# Substitutions in a minibinder against a Rickettsia felis TPR repeat protein

The target is a TPR repeat family protein from Rickettsia felis, possibly a single domain of it.

Target sequence: MIKYLRFLFAAFLSIIAPISKAEINSNTVSYIDYVDEANKLYKSGQYSLALEAVNKAIHLDSDNSLLYNLKGIILCRSDHANLGLEAFNKAIELNPNDLSFYSNKGMALAQLGKYDLALEVINKALELDPKNSDAQRVKRLLIQKLGN

Starting binder: LSPEIEAIVDRGDPKAFFAALEAMSDDEVTEVFKGFIDKLSDEEVEEHMDVLSYVLEQMMLNPDKYGPKFDYTTKFLKLLDAERARRRAQ

Backbone model:
């Protein structure tokens, strides 16, 4: 029934900011159970268990930059920003054109007190997409910390 | 599908849809998603799995931004995958 599919597309695509539908080909099904588990554990503050779940997802799809990015987010929230930085660097290695990884790397560097390096990474992200709201927010925080 | 959900579909109101889901128990949400799946052809199941995979991939970039919509996306995708497997076994 076309009307139900059209509604579902409109509803779920509306969750993500104005991004045109792209051709999609992914292994999401292979790791989705572990990502679902990781997110639930993460939201409940069970970061050690969330990391175990995301590592199982990585085992199923070890070249997936998004899984390393998710791992980095969890590590930074669990006060392990050094390990978070390593995970973001792996995500960037696997997909160097995803600007969100640079924004997240900048936040990890800032959490480590490396504000000049964080600003350098954030400025790179903003050169590629000046409208990136996460990178703009991170830049404002870094400027405040640097006393500018 | 309930008359409330059918009305939301007919007027094309995603905001009302997610608001309705937030008022439901986890089991009620599952039944809503199964109700949608029952209306989808095999091809439409595949197409929606592709869209949900894309949406989930975007959410994984910043999971804190999406609240319960992350859980709705993973739940629906898992239910679609199970239904696809069930249909292929027939």
């Amino acid at each position: 029934m076309i009307k139900y599919l059209r509604f579902l597309f409109a509803a779920f695509l509306s969750i993500i900011a104005p991004i045109s539908k792209a051709e999609i080909n992914s292994n999401t099904v292979s790791y989705i159970d572990y990502v679902d588990e990781a997110n639930k554990l993460y939201k409940s503050g069970q970061y050690s268990l969330a990391l175990e779940a995301v590592n199982k997802a990585i085992h199923l799809d070890s070249d997936n930059s998004l899984l390393y990015n998710l791992k980095g987010i969890i590590l930074c929230r669990s006060d392990h920003a050094n390990l978070g930085l390593e995970a973001f660097n792996k995500a960037i290695e696997l997909n160097p054109n995803d600007l969100s990884f640079y924004s997240n790397k900048g936040m990890a560097l800032a959490q480590l007190g490396k504000y000049d390096l964080a600003l350098e990474v954030i400025n790179k992200a903003l050169e590629l997409d000046p409208k990136n709201s996460d990178a703009q927010r991170v830049k404002r925080l870094l400027i405040q910390k640097l006393g500018n | 599908l309930s008359p409330e959900i059918e009305a939301i579909v007919d007027r094309g109101d995603p905001k009302a849809f997610f608001a309705a889901l937030e008022a439901m128990s986890d089991d009620e949400v599952t039944e809503v998603f199964k109700g949608f799946i029952d209306k989808l052809s095999d091809e439409e199941v595949e197409e929606h799995m592709d869209v949900l995979s894309y949406v989930l991939e975007q959410m994984m970039l910043n999971p804190d931004k999406y609240g319960p919509k992350f859980d709705y996306t993973t739940k629906f995708l898992k239910l679609l995958d199970a239904e696809r497997a069930r249909r292929r076994a027939q």

The structures and binding outcomes here are all computed, and none is measured.

## Met47, Val53 and Trp54

The starting binder, our first reference, receives methionine in place of Glu47, valine in place of Ser53 and tryptophan in place of Tyr54. On the target, Glu47 touches Leu5, Ser53 touches Thr28, and Tyr54 lies across Ile16, Ile19, Ala22 and Ile24.

Bottom line on these substitutions: far poorer predicted binding. The binder cannot be placed reliably, so there are no contacts to explain why.

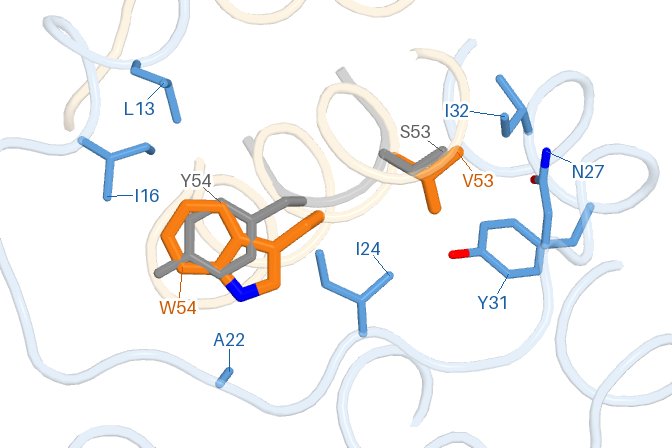
Tryptophan in place of Tyr54 and valine in place of Ser53 near target Ile16, Ile24 and Tyr31, with old side chains gray, new ones orange and target residues blue. Throughout, dashed lines are the polar contacts of just the one model drawn; the text counts only contacts that most of the models share.

## Trp40, Val64, Val78 and Val84

This design has tryptophan in place of Leu40 and valine in place of Asp64, Lys78 and Arg84. Leu40 contacts target Leu5 and Leu8, while Arg84 grazes target Val29. Asp64 forms a salt bridge with target Arg77, as Lys78 does with target Asp33 and Asp36.

The model suggests that affinity ends up far lower, with no dependable pose. Valine cannot form those salt bridges, which may contribute.

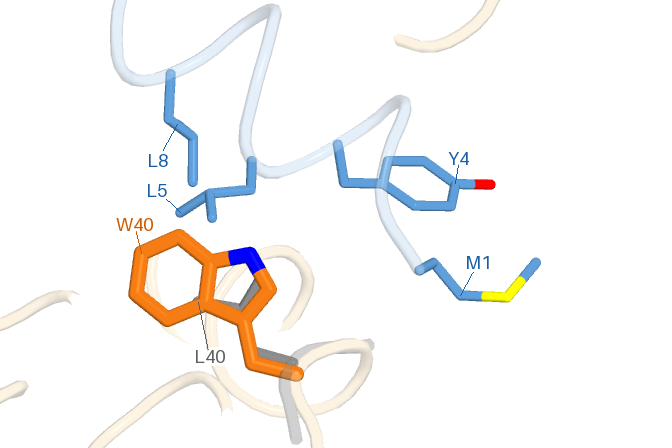
Tryptophan in place of Leu40, overlaid on the reference pose near target Leu5 and Leu8.

## Lys36, Val44, Glu50 and Ser60

Here we have lysine in place of Phe36, valine in place of Glu44, glutamate in place of Asp50 and serine in place of Met60. Phe36 sits against target Tyr4, Phe7 and Leu8, and Met60 among target Tyr31, Val35, Leu66 and Leu67. Glu44 meets target Leu5, and Asp50 skims target Ile24.

Predicted binding afterward is much weaker, and the pose is uncertain. Putting polar groups into two hydrophobic patches is a plausible cause.

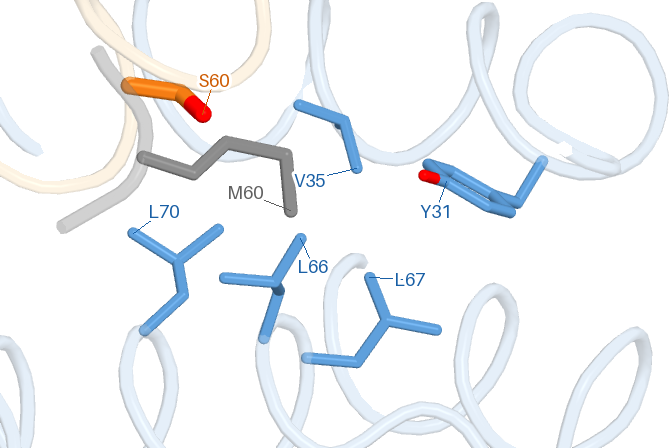
Serine in place of Met60, overlaid on the reference pose among target Tyr31, Val35, Leu66 and Leu67.

## Glu64, Leu72 and Ala74

The binder takes glutamate in place of Asp64, leucine in place of Tyr72 and alanine in place of Thr74. Besides its salt bridge, Asp64 hydrogen-bonds to target Tyr42. Thr74 does so to target Asp36, and Tyr72 hardly reaches target Phe12.

Bottom line on this set: much poorer computed binding. No convincing complex emerges, though those hydrogen bonds may depend on exact side-chain geometry.

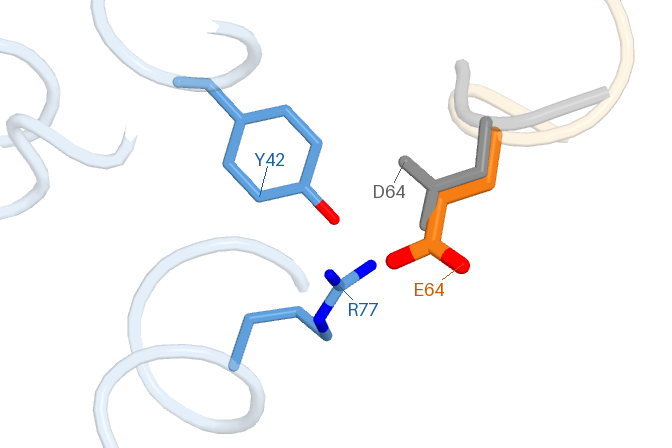
Glutamate in place of Asp64, overlaid on the reference pose beside target Tyr42 and Arg77.

## Arg39 and Arg61

Arginine goes in place of both Lys39 and Leu61. Lys39 touches target Tyr4 and shares a backbone hydrogen bond with target Met1. Leu61, on binder helix 4, rests against target Leu66, Ser100 and Phe101.

The model suggests that the pair leaves affinity higher than before, and this becomes the reference. Arg39 stays on Tyr4, while Arg61 keeps Leu66 and Ser100 and adds a salt bridge to target Asp98. That charge pair is the likeliest benefit, although neither substitution is tested alone.

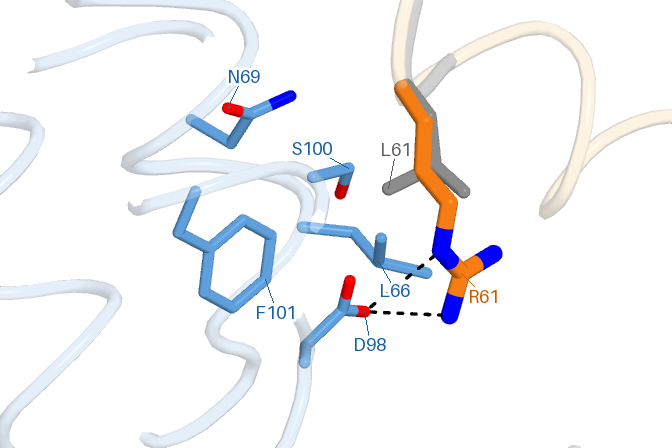
Arginine in place of Leu61, near target Leu66, Asp98 and Ser100.

## Tyr18 and Trp76

Next come tyrosine in place of Phe18 and tryptophan in place of Phe76. From helix 2, Phe18 covers target Ala11, Phe12 and Ile15; from helix 5, Phe76 meets target Leu8 and Phe12.

Modelled binding is about the same, so the reference stands. Tyr18 loses Phe12 but hydrogen-bonds to the Ala11 backbone, perhaps an even trade, and Trp76 keeps both partners.

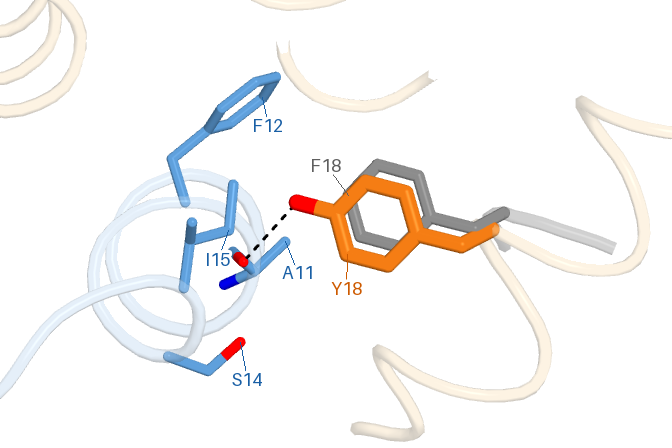
Tyrosine in place of Phe18, beside target Ala11, Phe12 and Ile15.

## Lys39 and Pro56

This design restores lysine in place of Arg39, which touches target Tyr4, and puts proline in place of Leu56, which only brushes target Ile32.

Bottom line on the pair: far poorer predicted binding, with no trustworthy pose. Since the starting binder accommodates Lys39, suspicion falls on proline disrupting helix 4.

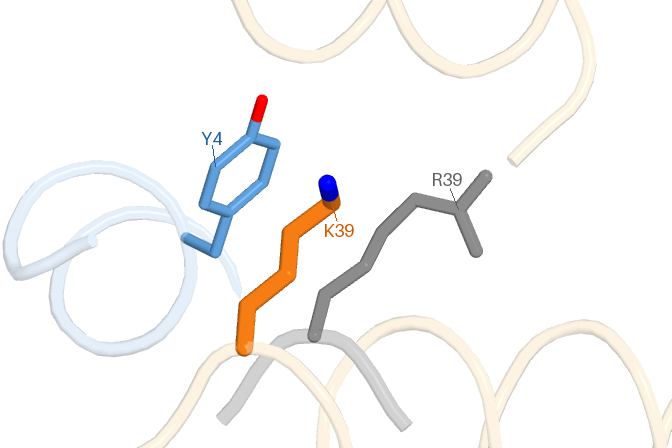
Lysine in place of Arg39, next to target Tyr4.

## Val8, Tyr44 and Leu70

The substitutions are valine in place of Ile8, tyrosine in place of Glu44 and leucine in place of Phe70. Ile8 contacts target Phe7, Glu44 target Met1 and Leu5, and Phe70 target Val35 and Asn39.

The model suggests that they leave affinity far lower. Val8 and Tyr44 retain their partners, but Leu70 misses Val35. The lost ring may matter, as may the lost charge at 44.

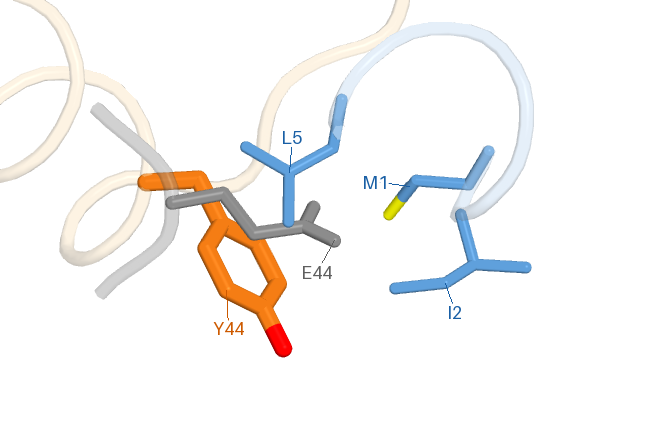
Tyrosine in place of Glu44, near target Met1, Ile2 and Leu5.

## Trp18 and Ile76

Now the binder has tryptophan in place of Phe18 and isoleucine in place of Phe76, replacing two rings that both touch target Phe12.

Expected binding is essentially unchanged, and neither substitution is kept. Both new residues preserve their predecessors' contacts, suggesting that position 18 has room for a larger ring and that 76 need not be aromatic.

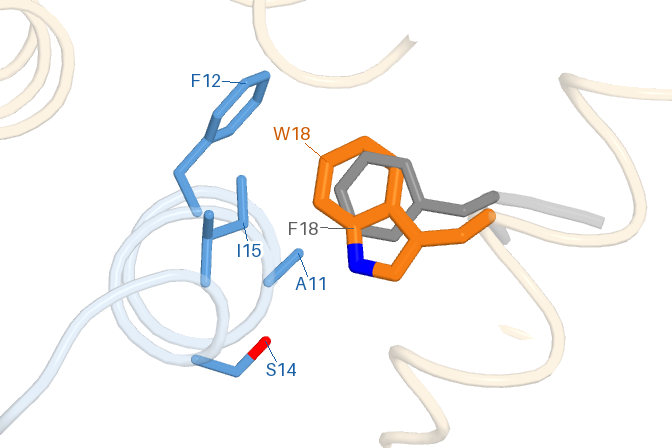
Tryptophan in place of Phe18, beside target Ala11, Phe12 and Ile15.

## Trp44 and Phe64

We put tryptophan in place of Glu44, which lies against target Met1 and Leu5, and phenylalanine in place of Asp64, the loop residue bonded to target Tyr42 and Arg77.

Bottom line on these aromatics: much poorer modelled binding. Trp44 touches only Leu5. Phe64 leans on target Tyr42 and Ile73, but that packing probably cannot repay the missing hydrogen bond and salt bridge.

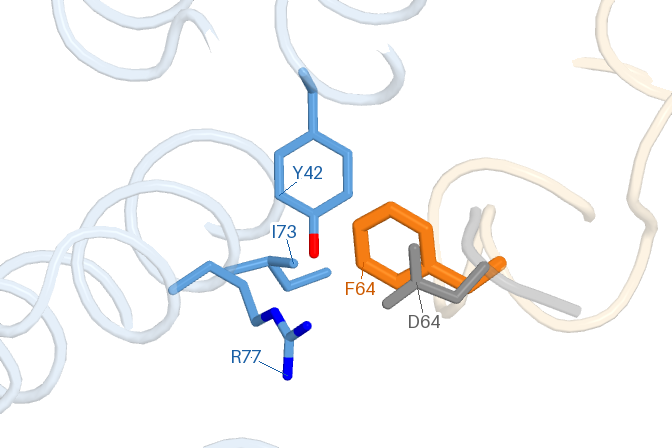
Phenylalanine in place of Asp64, near target Tyr42, Ile73 and Arg77.

## Met36, Ile44 and Trp76

This design carries methionine in place of Phe36, isoleucine in place of Glu44 and tryptophan in place of Phe76. All the original residues face the target's N-terminal helix, where Phe36 spans Tyr4, Phe7 and Leu8.

The model suggests that affinity is lower than before. Met36 keeps only Leu8, and Ile44 loses target Met1. Trp76 holds its contacts and is tolerated alongside Tyr18, so the other two are likelier causes.

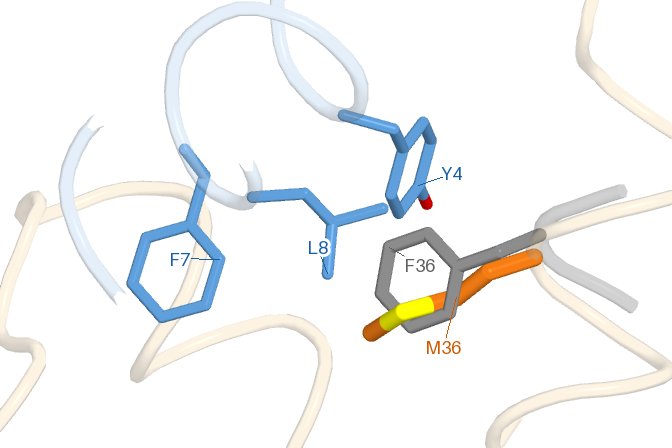
Methionine in place of Phe36, by target Tyr4, Phe7 and Leu8.

## Tyr48, Thr54 and Lys66

Here the binder gets tyrosine in place of His48, threonine in place of Tyr54 and lysine in place of Tyr66. His48 touches target Leu5 and Leu8, Tyr54 target Ile16, Ile19 and Ile24, and Tyr66 target Ile15.

Computed binding after these substitutions is far weaker. Without a reliable pose, crowding at 48 and lost packing at 66 remain guesses.

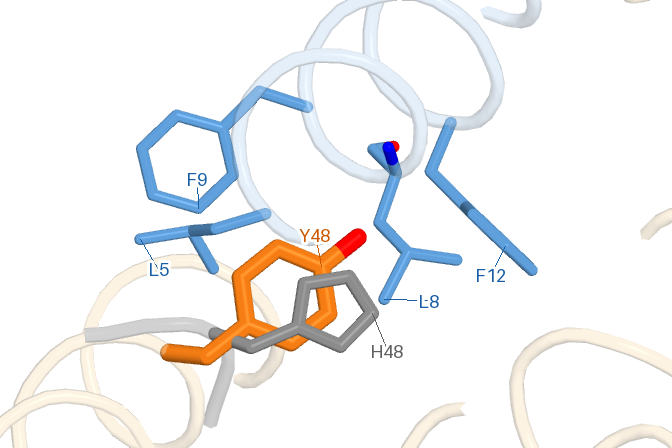
Tyrosine in place of His48, overlaid on the reference pose near target Leu5, Leu8 and Phe9.

## Leu48, Arg54 and Gln57

Helix 4 receives leucine in place of His48, arginine in place of Tyr54 and glutamine in place of Glu57. The first two old residues meet the target leucines and isoleucines just described, and Glu57 lies on target Leu66.

Bottom line on this trio: improved predicted binding, and a new reference. Leu48 contacts target Leu5, Leu8 and Phe9, a greasy patch that plausibly prefers it to histidine. Gln57 keeps Leu66 and hydrogen-bonds to target Thr28. Arg54 merely grazes target Ile24, so the tyrosine's packing appears dispensable here.

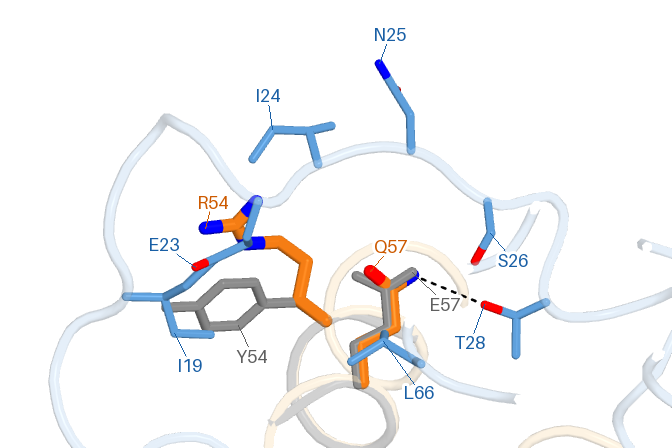
Glutamine in place of Glu57 and arginine in place of Tyr54, near target Ile24, Thr28 and Leu66.

## Phe1, Ile63, Arg68 and Tyr69

This design has phenylalanine in place of Leu1, isoleucine in place of Pro63, arginine in place of Pro68 and tyrosine in place of Lys69. Leu1 touches target Tyr4, Pro63 target Leu70 and Ile73, and Lys69 target Ile15, while Pro68 skims target Lys43.

The model suggests that these leave affinity higher, and all are carried forward as the reference. Ile63 adds target Tyr42, the others keep the same partners, and binder Met59 and Tyr66 now reach target Ile16. Fuller hydrophobic packing may explain the shared gain.

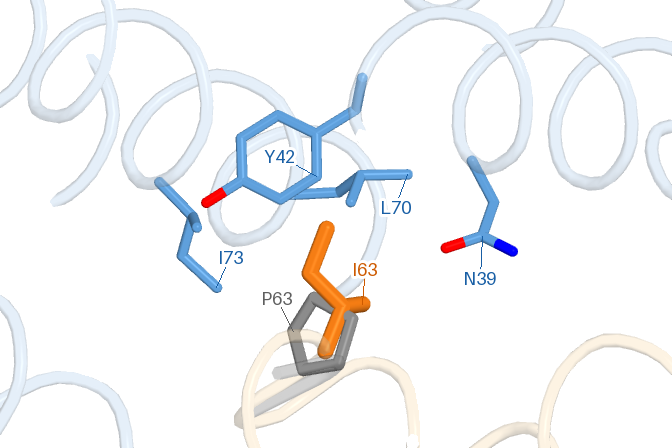
Isoleucine in place of Pro63, among target Tyr42, Leu70 and Ile73.

## Leu18 and Phe57

We try leucine in place of Phe18, which covers target Ala11, Phe12 and Ile15, and phenylalanine in place of Gln57, which hydrogen-bonds to target Thr28.

Predicted binding afterward is much weaker. Leu18 retains only Ile15, and Phe57 touches target Ile24, Thr28 and Leu66 without the hydrogen bond. Either loss could be responsible.

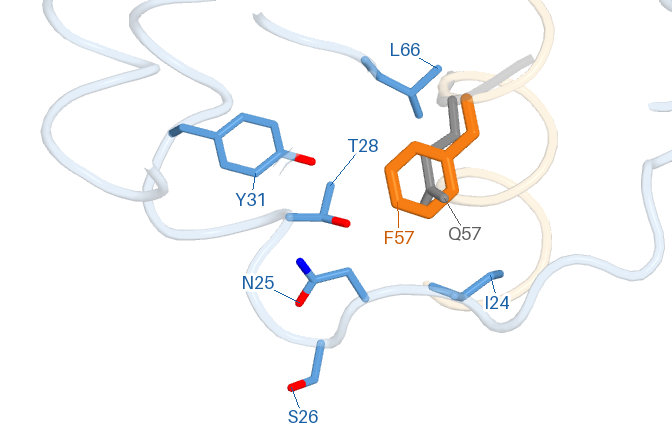
Phenylalanine in place of Gln57, near target Ile24, Thr28 and Leu66.

## Trp17, Trp36, Val57 and Val62

Tryptophan goes in place of Phe17 and Phe36, both in contact with target Phe7, and valine in place of Gln57 and Asn62. Gln57 bonds to target Thr28, while Asn62 brushes target Ile73 and Asp134.

Bottom line on this combination: far poorer expected binding. The pose is unresolved, but two larger rings might crowd the target helix, and valine cannot replace glutamine's hydrogen bond.

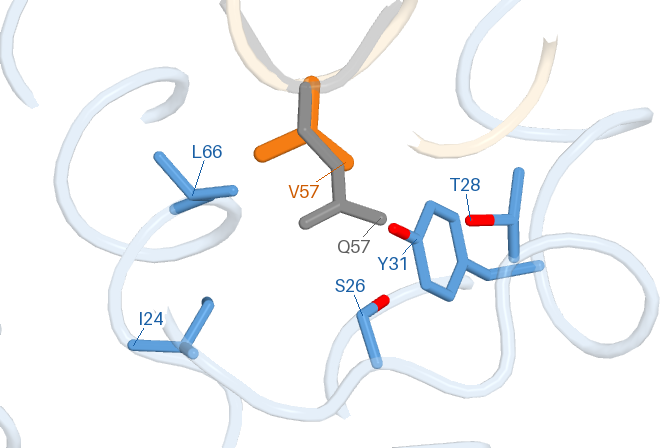
Valine in place of Gln57, overlaid on the reference pose near target Thr28 and Leu66.

## Arg6, Gly13, Met18 and Met56

The binder takes arginine in place of Glu6, glycine in place of Asp13 and methionine in place of Phe18 and Leu56. Glu6 pairs with target Lys3 and hydrogen-bonds to target Tyr4, and Phe18 covers target Ala11, Phe12 and Ile15. Asp13 and Leu56 make only glancing contact.

The model suggests that affinity is left far lower. Arg6 loses both polar interactions, and Met18 keeps only Ala11. Gly13 stays peripheral, and Met56's closer fit to target Thr28 and Ile32 apparently cannot compensate.

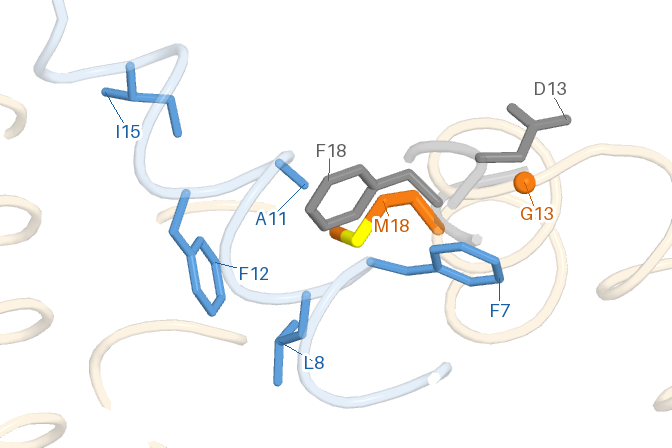
Methionine in place of Phe18 and glycine in place of Asp13, near target Phe7, Ala11, Phe12 and Ile15.

## Tyr36, Tyr40, Val77 and Asp84

This design puts tyrosine in place of Phe36 and Leu40, valine in place of Leu77 and aspartate in place of Arg84. Phe36 spans target Tyr4, Phe7 and Leu8. Leu40 meets target Leu5, Leu77 meets target Ile32, and Arg84 grazes target Val29.

Modelled binding after these substitutions is far weaker. Tyr36 keeps only Tyr4, while Tyr40 adds target Met1 and Leu8. Val77 stays on Ile32, and Asp84 has no stable partner. The tyrosines may fit poorly together in this hydrophobic site.

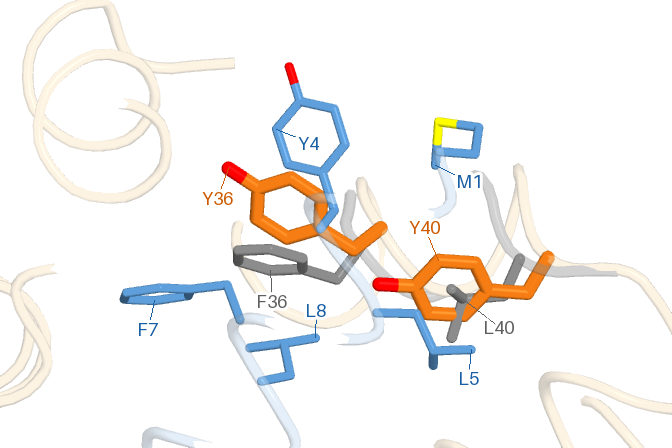
Tyrosine in place of Leu40 and Phe36, near target Tyr4, Leu5, Phe7 and Leu8.

## What the target wants from a binder

The best design combines Phe1, Arg39, Leu48, Arg54, Gln57, Arg61, Ile63, Arg68 and Tyr69. It is predicted to bind far better than the starting binder, with a confidently modelled interface.

Final binder: FSPEIEAIVDRGDPKAFFAALEAMSDDEVTEVFKGFIDRLSDEEVEELMDVLSRVLQQMMRNIDKYGRYFDYTTKFLKLLDAERARRRAQ

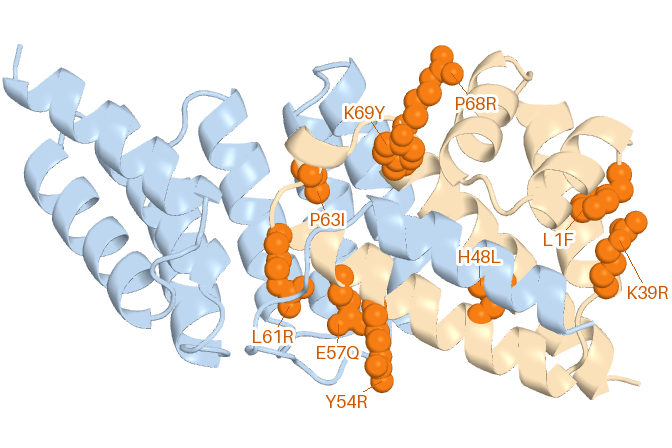
The final complex, with the target pale blue, the binder pale orange and side chains that differ from the start as orange spheres.

The predictions favor a hydrophobic cradle around the target's N-terminal helix, built from binder Phe36, Leu40, Leu48, an aromatic ring at 18 and a bulky nonpolar residue at 76. Against the target's later helices, they favor nonpolar packing by binder Met60, Ile63 and Phe70.

Around that packing they favor matched polar partners: binder Glu6 with target Lys3, Gln57 with target Thr28, Arg61 with target Asp98, Asp64 with target Tyr42 and Arg77, and Lys78 with target Asp33 and Asp36.

They disfavor replacing binder Phe36, Glu44 or Asp64, removing the ring at 18, making 57 hydrophobic, or putting proline within helix 4. Because every design changes several residues together, each of these preferences remains an inference.